Editing a nanobody against the fimbrial protein FimD

The target, FimD from Enterobacteriaceae, is represented by this sequence: MITVIPTHGAIARATFNAQIGGKVLMTLKYGNKSVPFGAIVTHGENKNGSIVAENGQVYLTGLPQSGQLQVSWGKDKNSNCIVEYKLPEVSPGTLLNQQTAICR

The starting nanobody, numbered sequentially like the target, is: QVQLQESGGGLVQAGGSLRLSCAASGSSSSIILAGWYRQAPGKQREFVAISDDEGADYAGSVKGRFTISRDNAKNTVYLQMNSLEPEDTAVYYCNVWIGFRKYWGQGTQVTVSA

Folding the sequences together gives this model.
Amino acid sequence: MITVIPTHGAIARATFNAQIGGKVLMTLKYGNKSVPFGAIVTHGENKNGSIVAENGQVYLTGLPQSGQLQVSWGKDKNSNCIVEYKLPEVSPGTLLNQQTAICR
Amino acid sequence: QVQLQESGGGLVQAGGSLRLSCAASGSSSSIILAGWYRQAPGKQREFVAISDDEGADYAGSVKGRFTISRDNAKNTVYLQMNSLEPEDTAVYYCNVWIGFRKYWGQGTQVTVSA
């Protein structure tokens, strides 16, 4: 007879799922300047992007814990860059992460 | 067309409390991010608090004393300021993101006397 103790598996799955979909307010730098207002930020295969606001700031949700962001504000090679990011460890519940990232 | 109206500033003795409000009008879209910034005379504007729909972050100098909150039904953002110190004296500005645009209030003066 197996006495099932479901708490270990269920707890681990719930904890893992709660860490998917990271949120961050990023300030994006390109060289010595901010990424321009209106730039489109995408991650992975997601075609729907977030739009950079003034001063290079963009609010991103649904992020994995680490990865790459594609940033574009035109067709020229100098109107595109990549951000490699890693989200910090998240306290349960209430922390909004803020970070500055270099877009190369 | 989006307008922000700040209120709740004033003169208070050290150790006192104030609650700032920032009401947004002129938009049918909800606030995505809301924040408070402050500028003391002769200094640069500095971050105080910011929130999204679930979480918040604070400047280290105000953690434990200030609380940002909001009422999405009223499109209003609040800053509860407790245990005020003279160093908190500044013009306080609210900032909201609606859609892909940021909007700034005109500022409200907070003066904390010793």
């Amino acid at each position: 007879m197996i006495t099932v103790i479901p708490t270990h598996g269920a707890i681990a799955r719930a904890t893992f799922n709660a860490q998917i979909g990271g949120k961050v307010l990023m300030t994006l730098k390109y060289g010595n300047k901010s990424v321009p207002f209106g730039a489109i930020v995408t991650h992975g295969e997601n075609k729907n992007g977030s739009i950079v606001a003034e001063n290079g700031q963009v609010y991103l949700t649904g992020l994995p814990q680490s990865g790459q962001l594609q940033v574009s504000w035109g067709k020229d090679k100098n109107s595109n860059c990549i951000v490699e990011y890693k989200l910090p460890e998240v306290s349960p519940g209430t922390l909004l992460n803020q970070q500055t990232a270099i877009c190369r | 067309q989006v307008q922000l109206q700040e209120s709740g500033g004033g003169l208070v003795q050290a150790g006192g409390s104030l609650r700032l409000s920032c009401a947004a009008s002129g938009s049918s879209s909800s606030i995505i991010l809301a924040g408070w910034y402050r500028q003391a005379p002769g200094k640069q504007r500095e971050f105080v608090a910011i929130s999204d729909d679930e979480g918040a972050d604070y400047a280290g100098s105000v953690k434990g004393r200030f609380t940002i909150s909001r009422d999405n039904a009223k499109n209003t953002v609040y800053l509860q300021m407790n245990s005020l110190e003279p160093e908190d004296t500044a013009v306080y500005y609210c900032n909201v993101w609606i859609g892909f645009r940021k909007y700034w209030g005109q500022g409200t003066q907070v003066t904390v006397s010793a």

All structures and outcomes here come from prediction rather than measurement, and real binding may differ.

What does p.Glu54Trp do in the binder's CDR2 loop? It is predicted to boost binding over the starting design. The glutamate forms a salt bridge with target Lys23, whereas the tryptophan rests against that lysine. Binder Asp52 loses its own bridge to Lys23 but reaches target Leu96, and binder Phe100 gains contact with target Ser50 and a backbone hydrogen bond with target Ile51. The benefit may come as much from this reseating as from the ring itself. This variant becomes the reference.

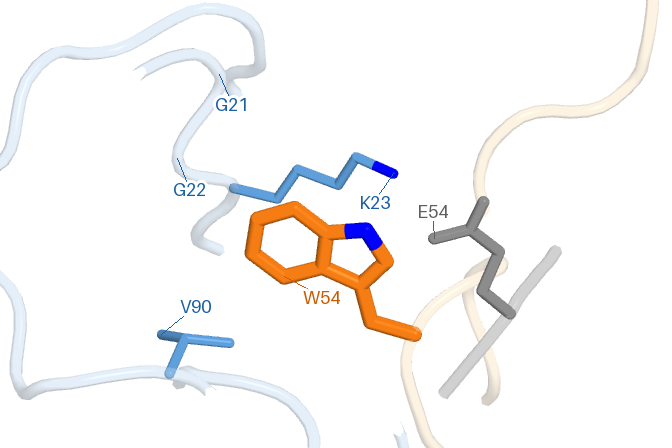
The p.Glu54Trp edit beside target Gly21, Gly22, Lys23 and Val90, with the old side chain gray, the new one orange and target residues blue. Dashes in these pictures mark polar contacts in a single prediction; the description keeps to bonds found in a majority of the models.

How does p.Ile32Ala, in CDR1, compare with the reference? It is predicted to be harmless, with about the same result. Alanine touches target Tyr59 just as isoleucine does, which suggests that the larger side chain adds little here. The reference keeps Ile32.

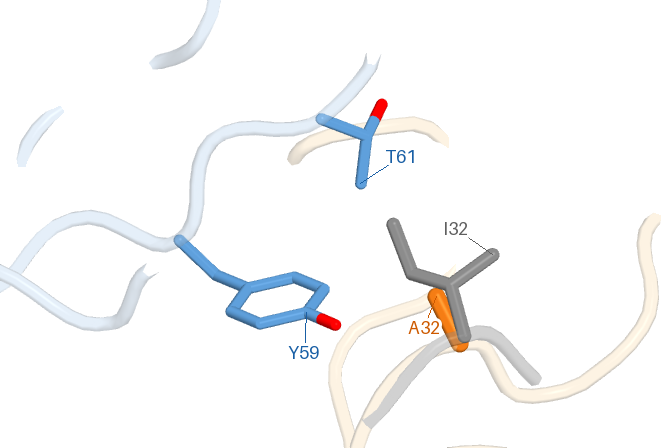
The p.Ile32Ala edit with target Tyr59 and Thr61.

What follows from p.Phe100Leu in CDR3? The calculation disfavors it. Phenylalanine lies along target Asn48, Gly49 and Ser50. Leucine retains the last two and the backbone hydrogen bond with target Ile51, while binder Asp52 stops resting against target Tyr59. The smaller side chain may cover this stretch less well, though these modest contact changes do not settle the cause. Phe100 stays.

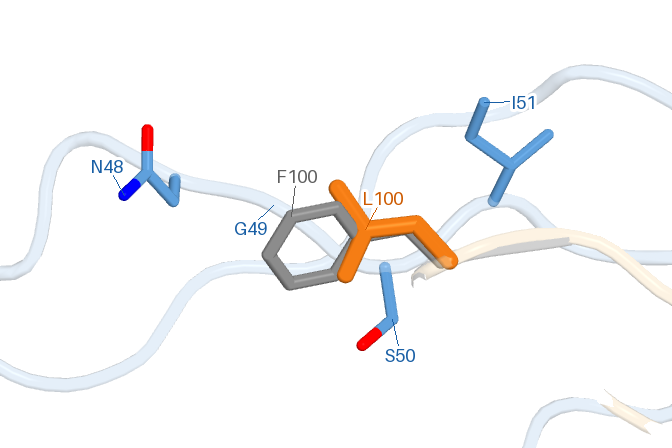
The p.Phe100Leu edit with target Asn48, Gly49, Ser50 and Ile51.

How does a variant with p.Asp52Ser in CDR2 and p.Arg101Trp in CDR3 fare? It is inferior by the score, and neither edit is kept. In the reference, Asp52 hydrogen-bonds to target Tyr59 and lies against both Tyr59 and Leu96, while Arg101 leans on target Ile51. The variant docks differently, with Ser52 only grazing target Ile40 and Trp101 finding no lasting partner. Both edits remove a charge, and either could be responsible for the shift.

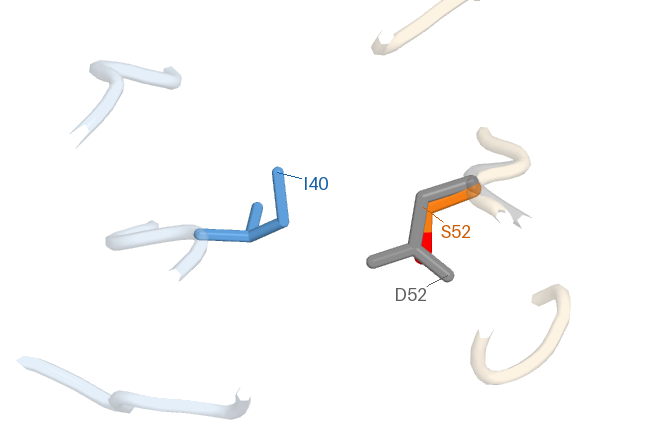
The p.Asp52Ser edit near target Ile40, with the old binder overlaid on the new pose.

What about p.Phe100Tyr in CDR3? Predicted binding is essentially unchanged. Tyrosine keeps the contact with target Ser50 and the backbone bond with target Ile51, while giving up target Asn48 and Gly49. An aromatic ring seems to serve equally well with or without a hydroxyl, and losing the Asn48 contact is not enough to explain the leucine result. The reference stands.

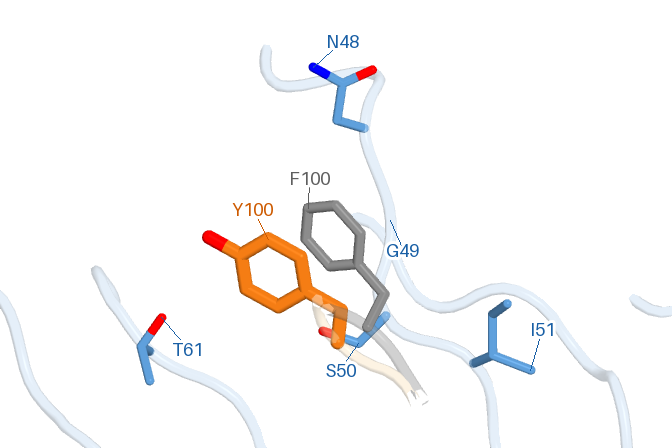
The p.Phe100Tyr edit with target Asn48, Gly49, Ser50, Ile51 and Thr61.

What is the effect of p.Gly55Glu in CDR2? It is predicted to diminish binding sharply. Glycine only brushes target Thr94 and Leu96, whereas glutamate contacts Thr94 and forms a salt bridge with target Lys23. Binder Asp52 also gains a bridge to that lysine, but it loses target Leu96, Asp53 loses its bridge, and Trp54 comes away from Lys23. Another long acidic side chain probably crowds the loop and rearranges it around the lysine, so a new salt bridge need not be a net gain. Gly55 stays.

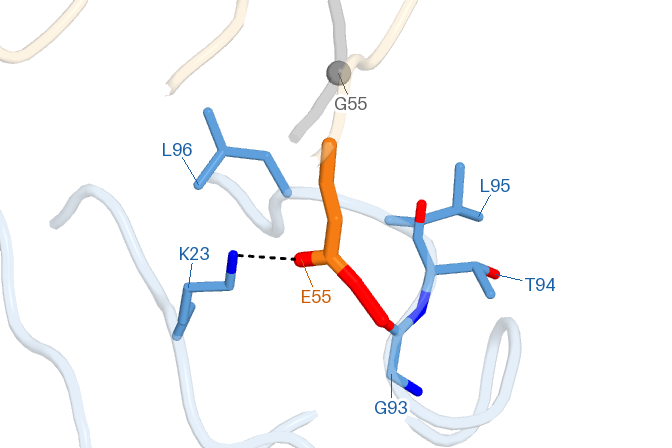
The p.Gly55Glu edit with target Lys23, Gly93, Thr94, Leu95 and Leu96.

What happens when p.Trp54Asp in CDR2 is combined with p.Lys102Phe in CDR3? The pair is computed to be highly unfavorable and is dropped. In the reference, Trp54 rests on target Lys23, while Lys102 lies against target Ala53 and Glu54, forms a salt bridge with that glutamate and hydrogen-bonds to target Gln57. The variant cannot be placed reliably, so its contacts are unknown, and this result alone cannot separate the edits.

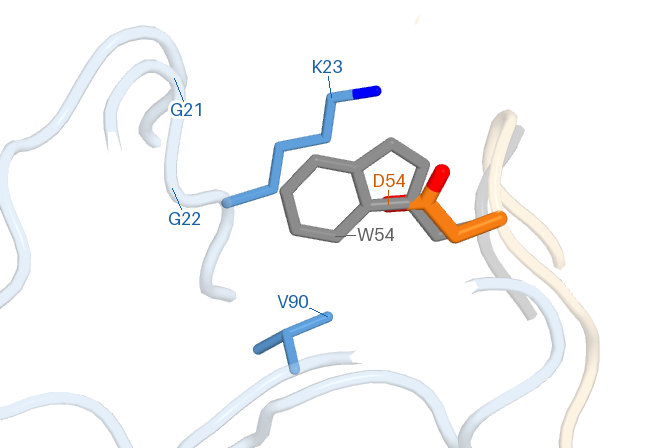
The p.Trp54Asp edit overlaid on the reference pose, with target Gly21, Gly22, Lys23 and Val90.

Where does p.Leu33Phe, in CDR1, leave the design? It is far inferior by the score. Leu33 nestles among target Leu25, Tyr59 and Leu96, and with phenylalanine no dependable binding arrangement emerges. Both side chains are hydrophobic, so the likely problem is shape: a larger, rigid ring may not fit where leucine does. Leu33 is retained.

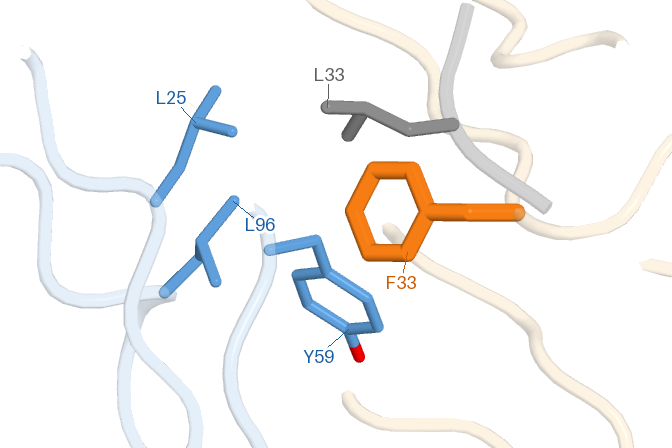
The p.Leu33Phe edit with target Leu25, Tyr59 and Leu96.

What does the CDR3 edit p.Lys102Phe do by itself? It is predicted to be very harmful. Phenylalanine can supply neither the lysine's salt bridge to target Glu54 nor its side-chain hydrogen bond to target Gln57, and the docking again becomes uncertain. This edit is sufficient to account for the earlier paired result, and it suggests that this polar patch needs a charged partner. Lys102 remains.

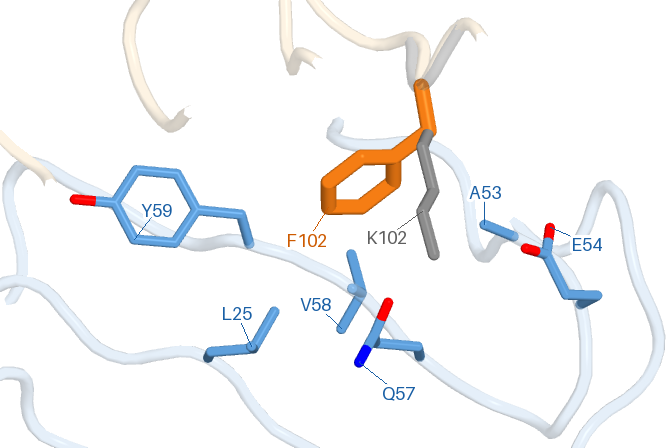
The p.Lys102Phe edit overlaid on the reference pose, with target Leu25, Ala53, Glu54, Gln57, Val58 and Tyr59.

How do p.Ile32Trp in CDR1 and p.Trp97Leu in CDR3 perform together? The calculation strongly disfavors them, and the reference is unchanged. Ile32 touches target Tyr59, and Trp97 spreads across target Ala53, Gln57, Val58 and Tyr59. No trustworthy complex is obtained for the variant. Leucine may leave much of that strand surface uncovered, or tryptophan may be too bulky at position 32, but neither edit is tested alone.

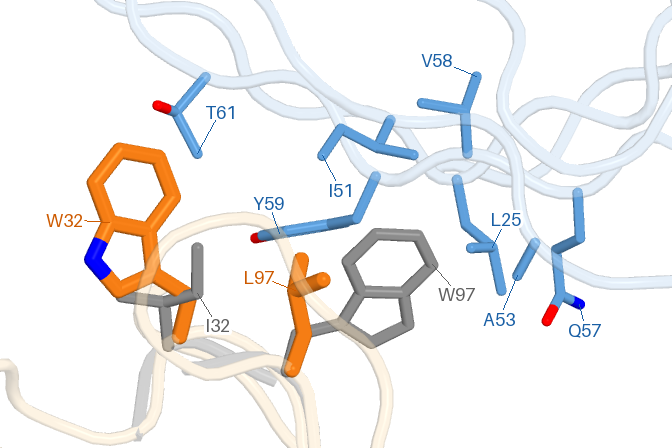
The p.Trp97Leu and p.Ile32Trp edits overlaid on the reference pose, with target Leu25, Ile51, Ala53, Gln57, Val58, Tyr59 and Thr61.

What comes of p.Ala56Ile with p.Asp57Phe, both in CDR2? Predicted binding falls steeply, and both edits are discarded. Ala56 skims the target loop at Thr94, Leu95 and Leu96, and Asp57 hydrogen-bonds to target Gln98. The variant's placement is unresolved. Although the target leucines offer a hydrophobic surface, the added bulk may hold the two loops apart, and phenylalanine cannot replace the aspartate's hydrogen bond.

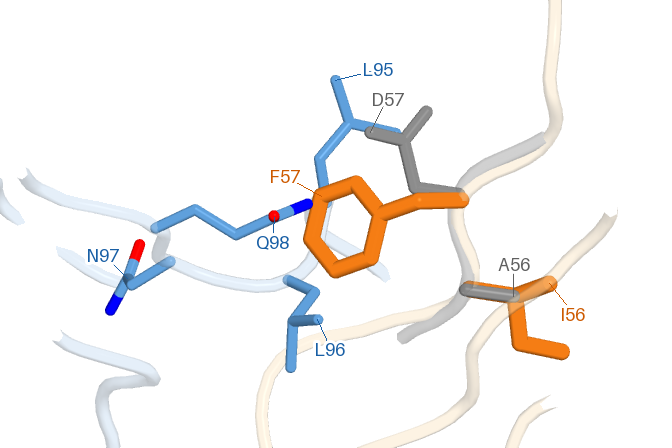
The p.Asp57Phe and p.Ala56Ile edits overlaid on the reference pose, with target Leu95, Leu96, Asn97 and Gln98.

How does the CDR2 edit p.Trp54Asp fare alone? It is computed to be unfavorable, though less so than when paired with p.Lys102Phe. Aspartate replaces the ring's contact with target Lys23 by a salt bridge, and binder Asp52 bridges to the lysine too, while Asp53 lets go. Binder Phe100 picks up target Phe37 but loses Ser50 and the backbone bond with Ile51. Those last contacts arrived with Trp54, so this position may influence how CDR3 sits. Trp54 is kept.

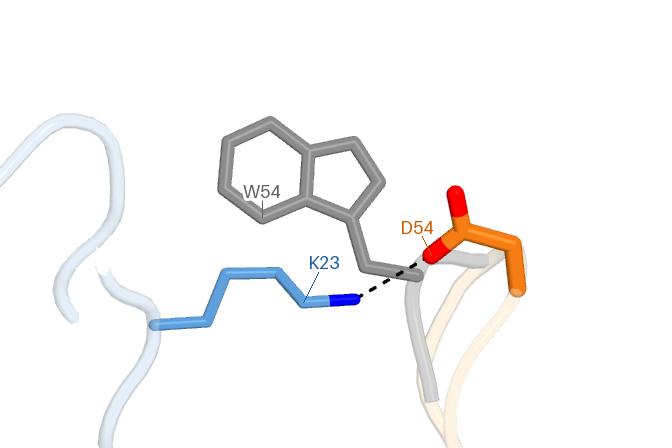
The p.Trp54Asp edit with target Lys23, the old binder overlaid on the new pose.

What results from p.Trp54Glu in CDR2 together with p.Phe100Arg in CDR3? This variant is superior by the score and becomes the reference. Binder Glu54 regains its salt bridge with target Lys23. Arg100 leaves target Asn48 but lies along Gly49, Ser50 and Ile51, keeps the backbone bond with Ile51, and adds a hydrogen bond to the backbone of Gly49. Binder Asp52 no longer rests against target Tyr59, although it still hydrogen-bonds to it.

Because position 54 is back to its original residue, this variant differs from the start only by Arg100, yet it surpasses a design that already beats the start. The arginine therefore earns the credit, probably because it pairs a long side chain with a tip that donates hydrogen bonds.

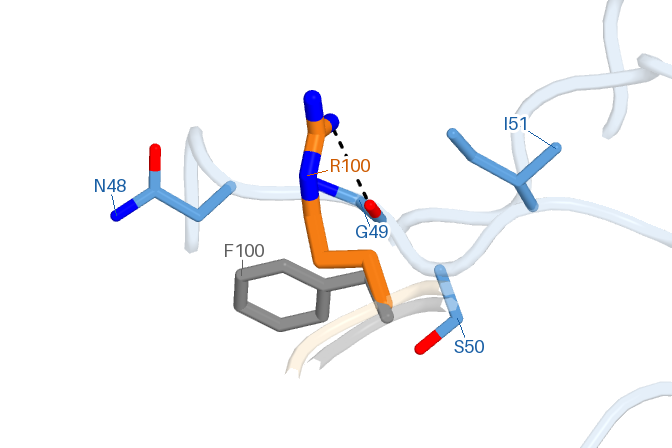
The p.Phe100Arg edit with target Asn48, Gly49, Ser50 and Ile51.

What do the CDR2 edits p.Asp52Asn and p.Asp57Asn do together? They are predicted to diminish binding greatly and are not adopted. In the reference, Asp52 hydrogen-bonds to target Tyr59 and touches Leu96, while Asp57 touches target Leu95 and hydrogen-bonds to Gln98 and the Leu96 backbone. The variant yields no credible docking. Asparagine is nearly the same size as aspartate, which points to charge or hydrogen-bonding pattern mattering at one or both positions.

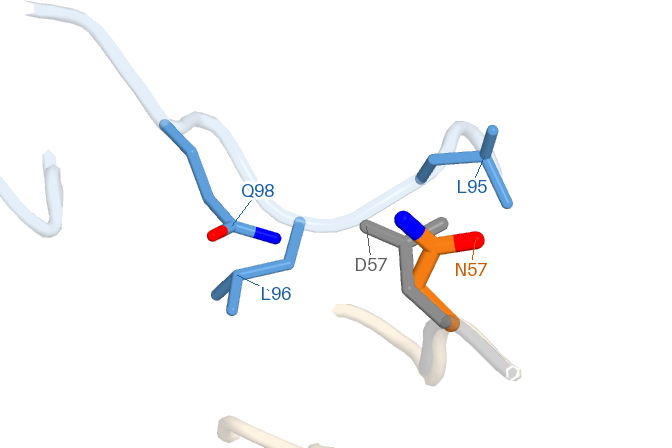
The p.Asp57Asn edit overlaid on the reference pose, with target Leu95, Leu96 and Gln98.

How does p.Ile32Ala in CDR1 behave alongside p.Gly55Ser in CDR2? The combination is predicted to be helpful, and both edits enter the reference. Ala32 maintains the contact with target Tyr59. Where glycine hardly reaches target Thr94, serine sits against Leu95 and hydrogen-bonds to the Leu96 backbone. Binder Trp97 gains target Leu25, although the hydrogen bonds from binder Asp52 to target Tyr59 and from binder Asp57 to target Gln98 disappear. Since p.Ile32Ala makes little difference on an earlier reference, serine is the likelier source of the gain. Unlike glutamate, it is small and neutral, which may let it engage this loop without crowding.

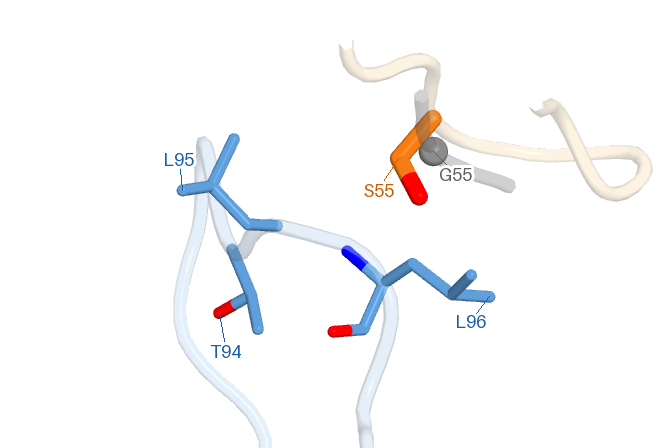
The p.Gly55Ser edit with target Thr94, Leu95 and Leu96.

What is the outcome of p.Asp52Arg in CDR2 with p.Trp97Phe in CDR3? The calculation heavily disfavors the pair, so the reference holds. There, Asp52 forms a salt bridge with target Lys23 and touches Leu96, and Trp97 covers target Leu25, Ala53, Gln57, Val58 and Tyr59. The variant's position on the target is too uncertain to read. Arginine could repel the lysine and phenylalanine could cover too little surface, but their shares of the loss are unknown.

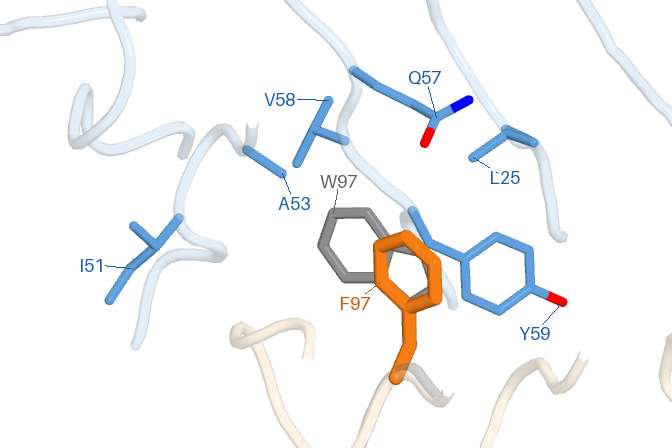
The p.Trp97Phe edit overlaid on the reference pose, with target Leu25, Ile51, Ala53, Gln57, Val58 and Tyr59.

The best design overall carries p.Ile32Ala, p.Gly55Ser and p.Phe100Arg. It is predicted to bind far better than the start, with moderate confidence in the modelled interface.

Its sequence is: QVQLQESGGGLVQAGGSLRLSCAASGSSSSIALAGWYRQAPGKQREFVAISDDESADYAGSVKGRFTISRDNAKNTVYLQMNSLEPEDTAVYYCNVWIGRRKYWGQGTQVTVSA

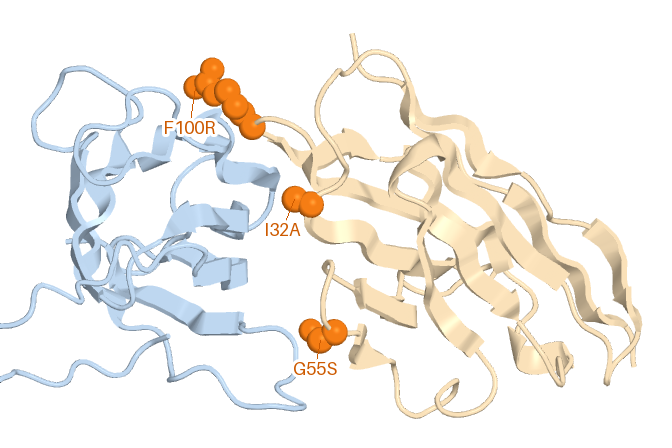
The final complex, with the target pale blue, the binder pale orange and the side chains that differ from the start as orange spheres.

For this target, the predictions favor a closely fitted hydrophobic center surrounded by polar partners. Binder Leu33 and Trp97 cover the surface around target Leu25 and Tyr59, with Leu33, Ile50 and Asp52 meeting target Leu96, while alanine suffices at position 32. In CDR3, they favor arginine at 100 to hydrogen-bond with the target backbone at Gly49 and Ile51, and lysine at 102 to meet target Glu54 and Gln57. In CDR2, binder Asp52, Asp53 and Glu54 face target Lys23, though tryptophan also serves at 54, and a small serine at 55 appears to suit the target's Leu95 and Leu96.

The predictions argue against phenylalanine at binder positions 33 or 102, glutamate at 55, aspartate at 54 and leucine at 100. Every variant that replaces Asp52, Asp57 or Trp97 is also disfavored, but each carries a second edit, so the case for keeping those residues is less direct.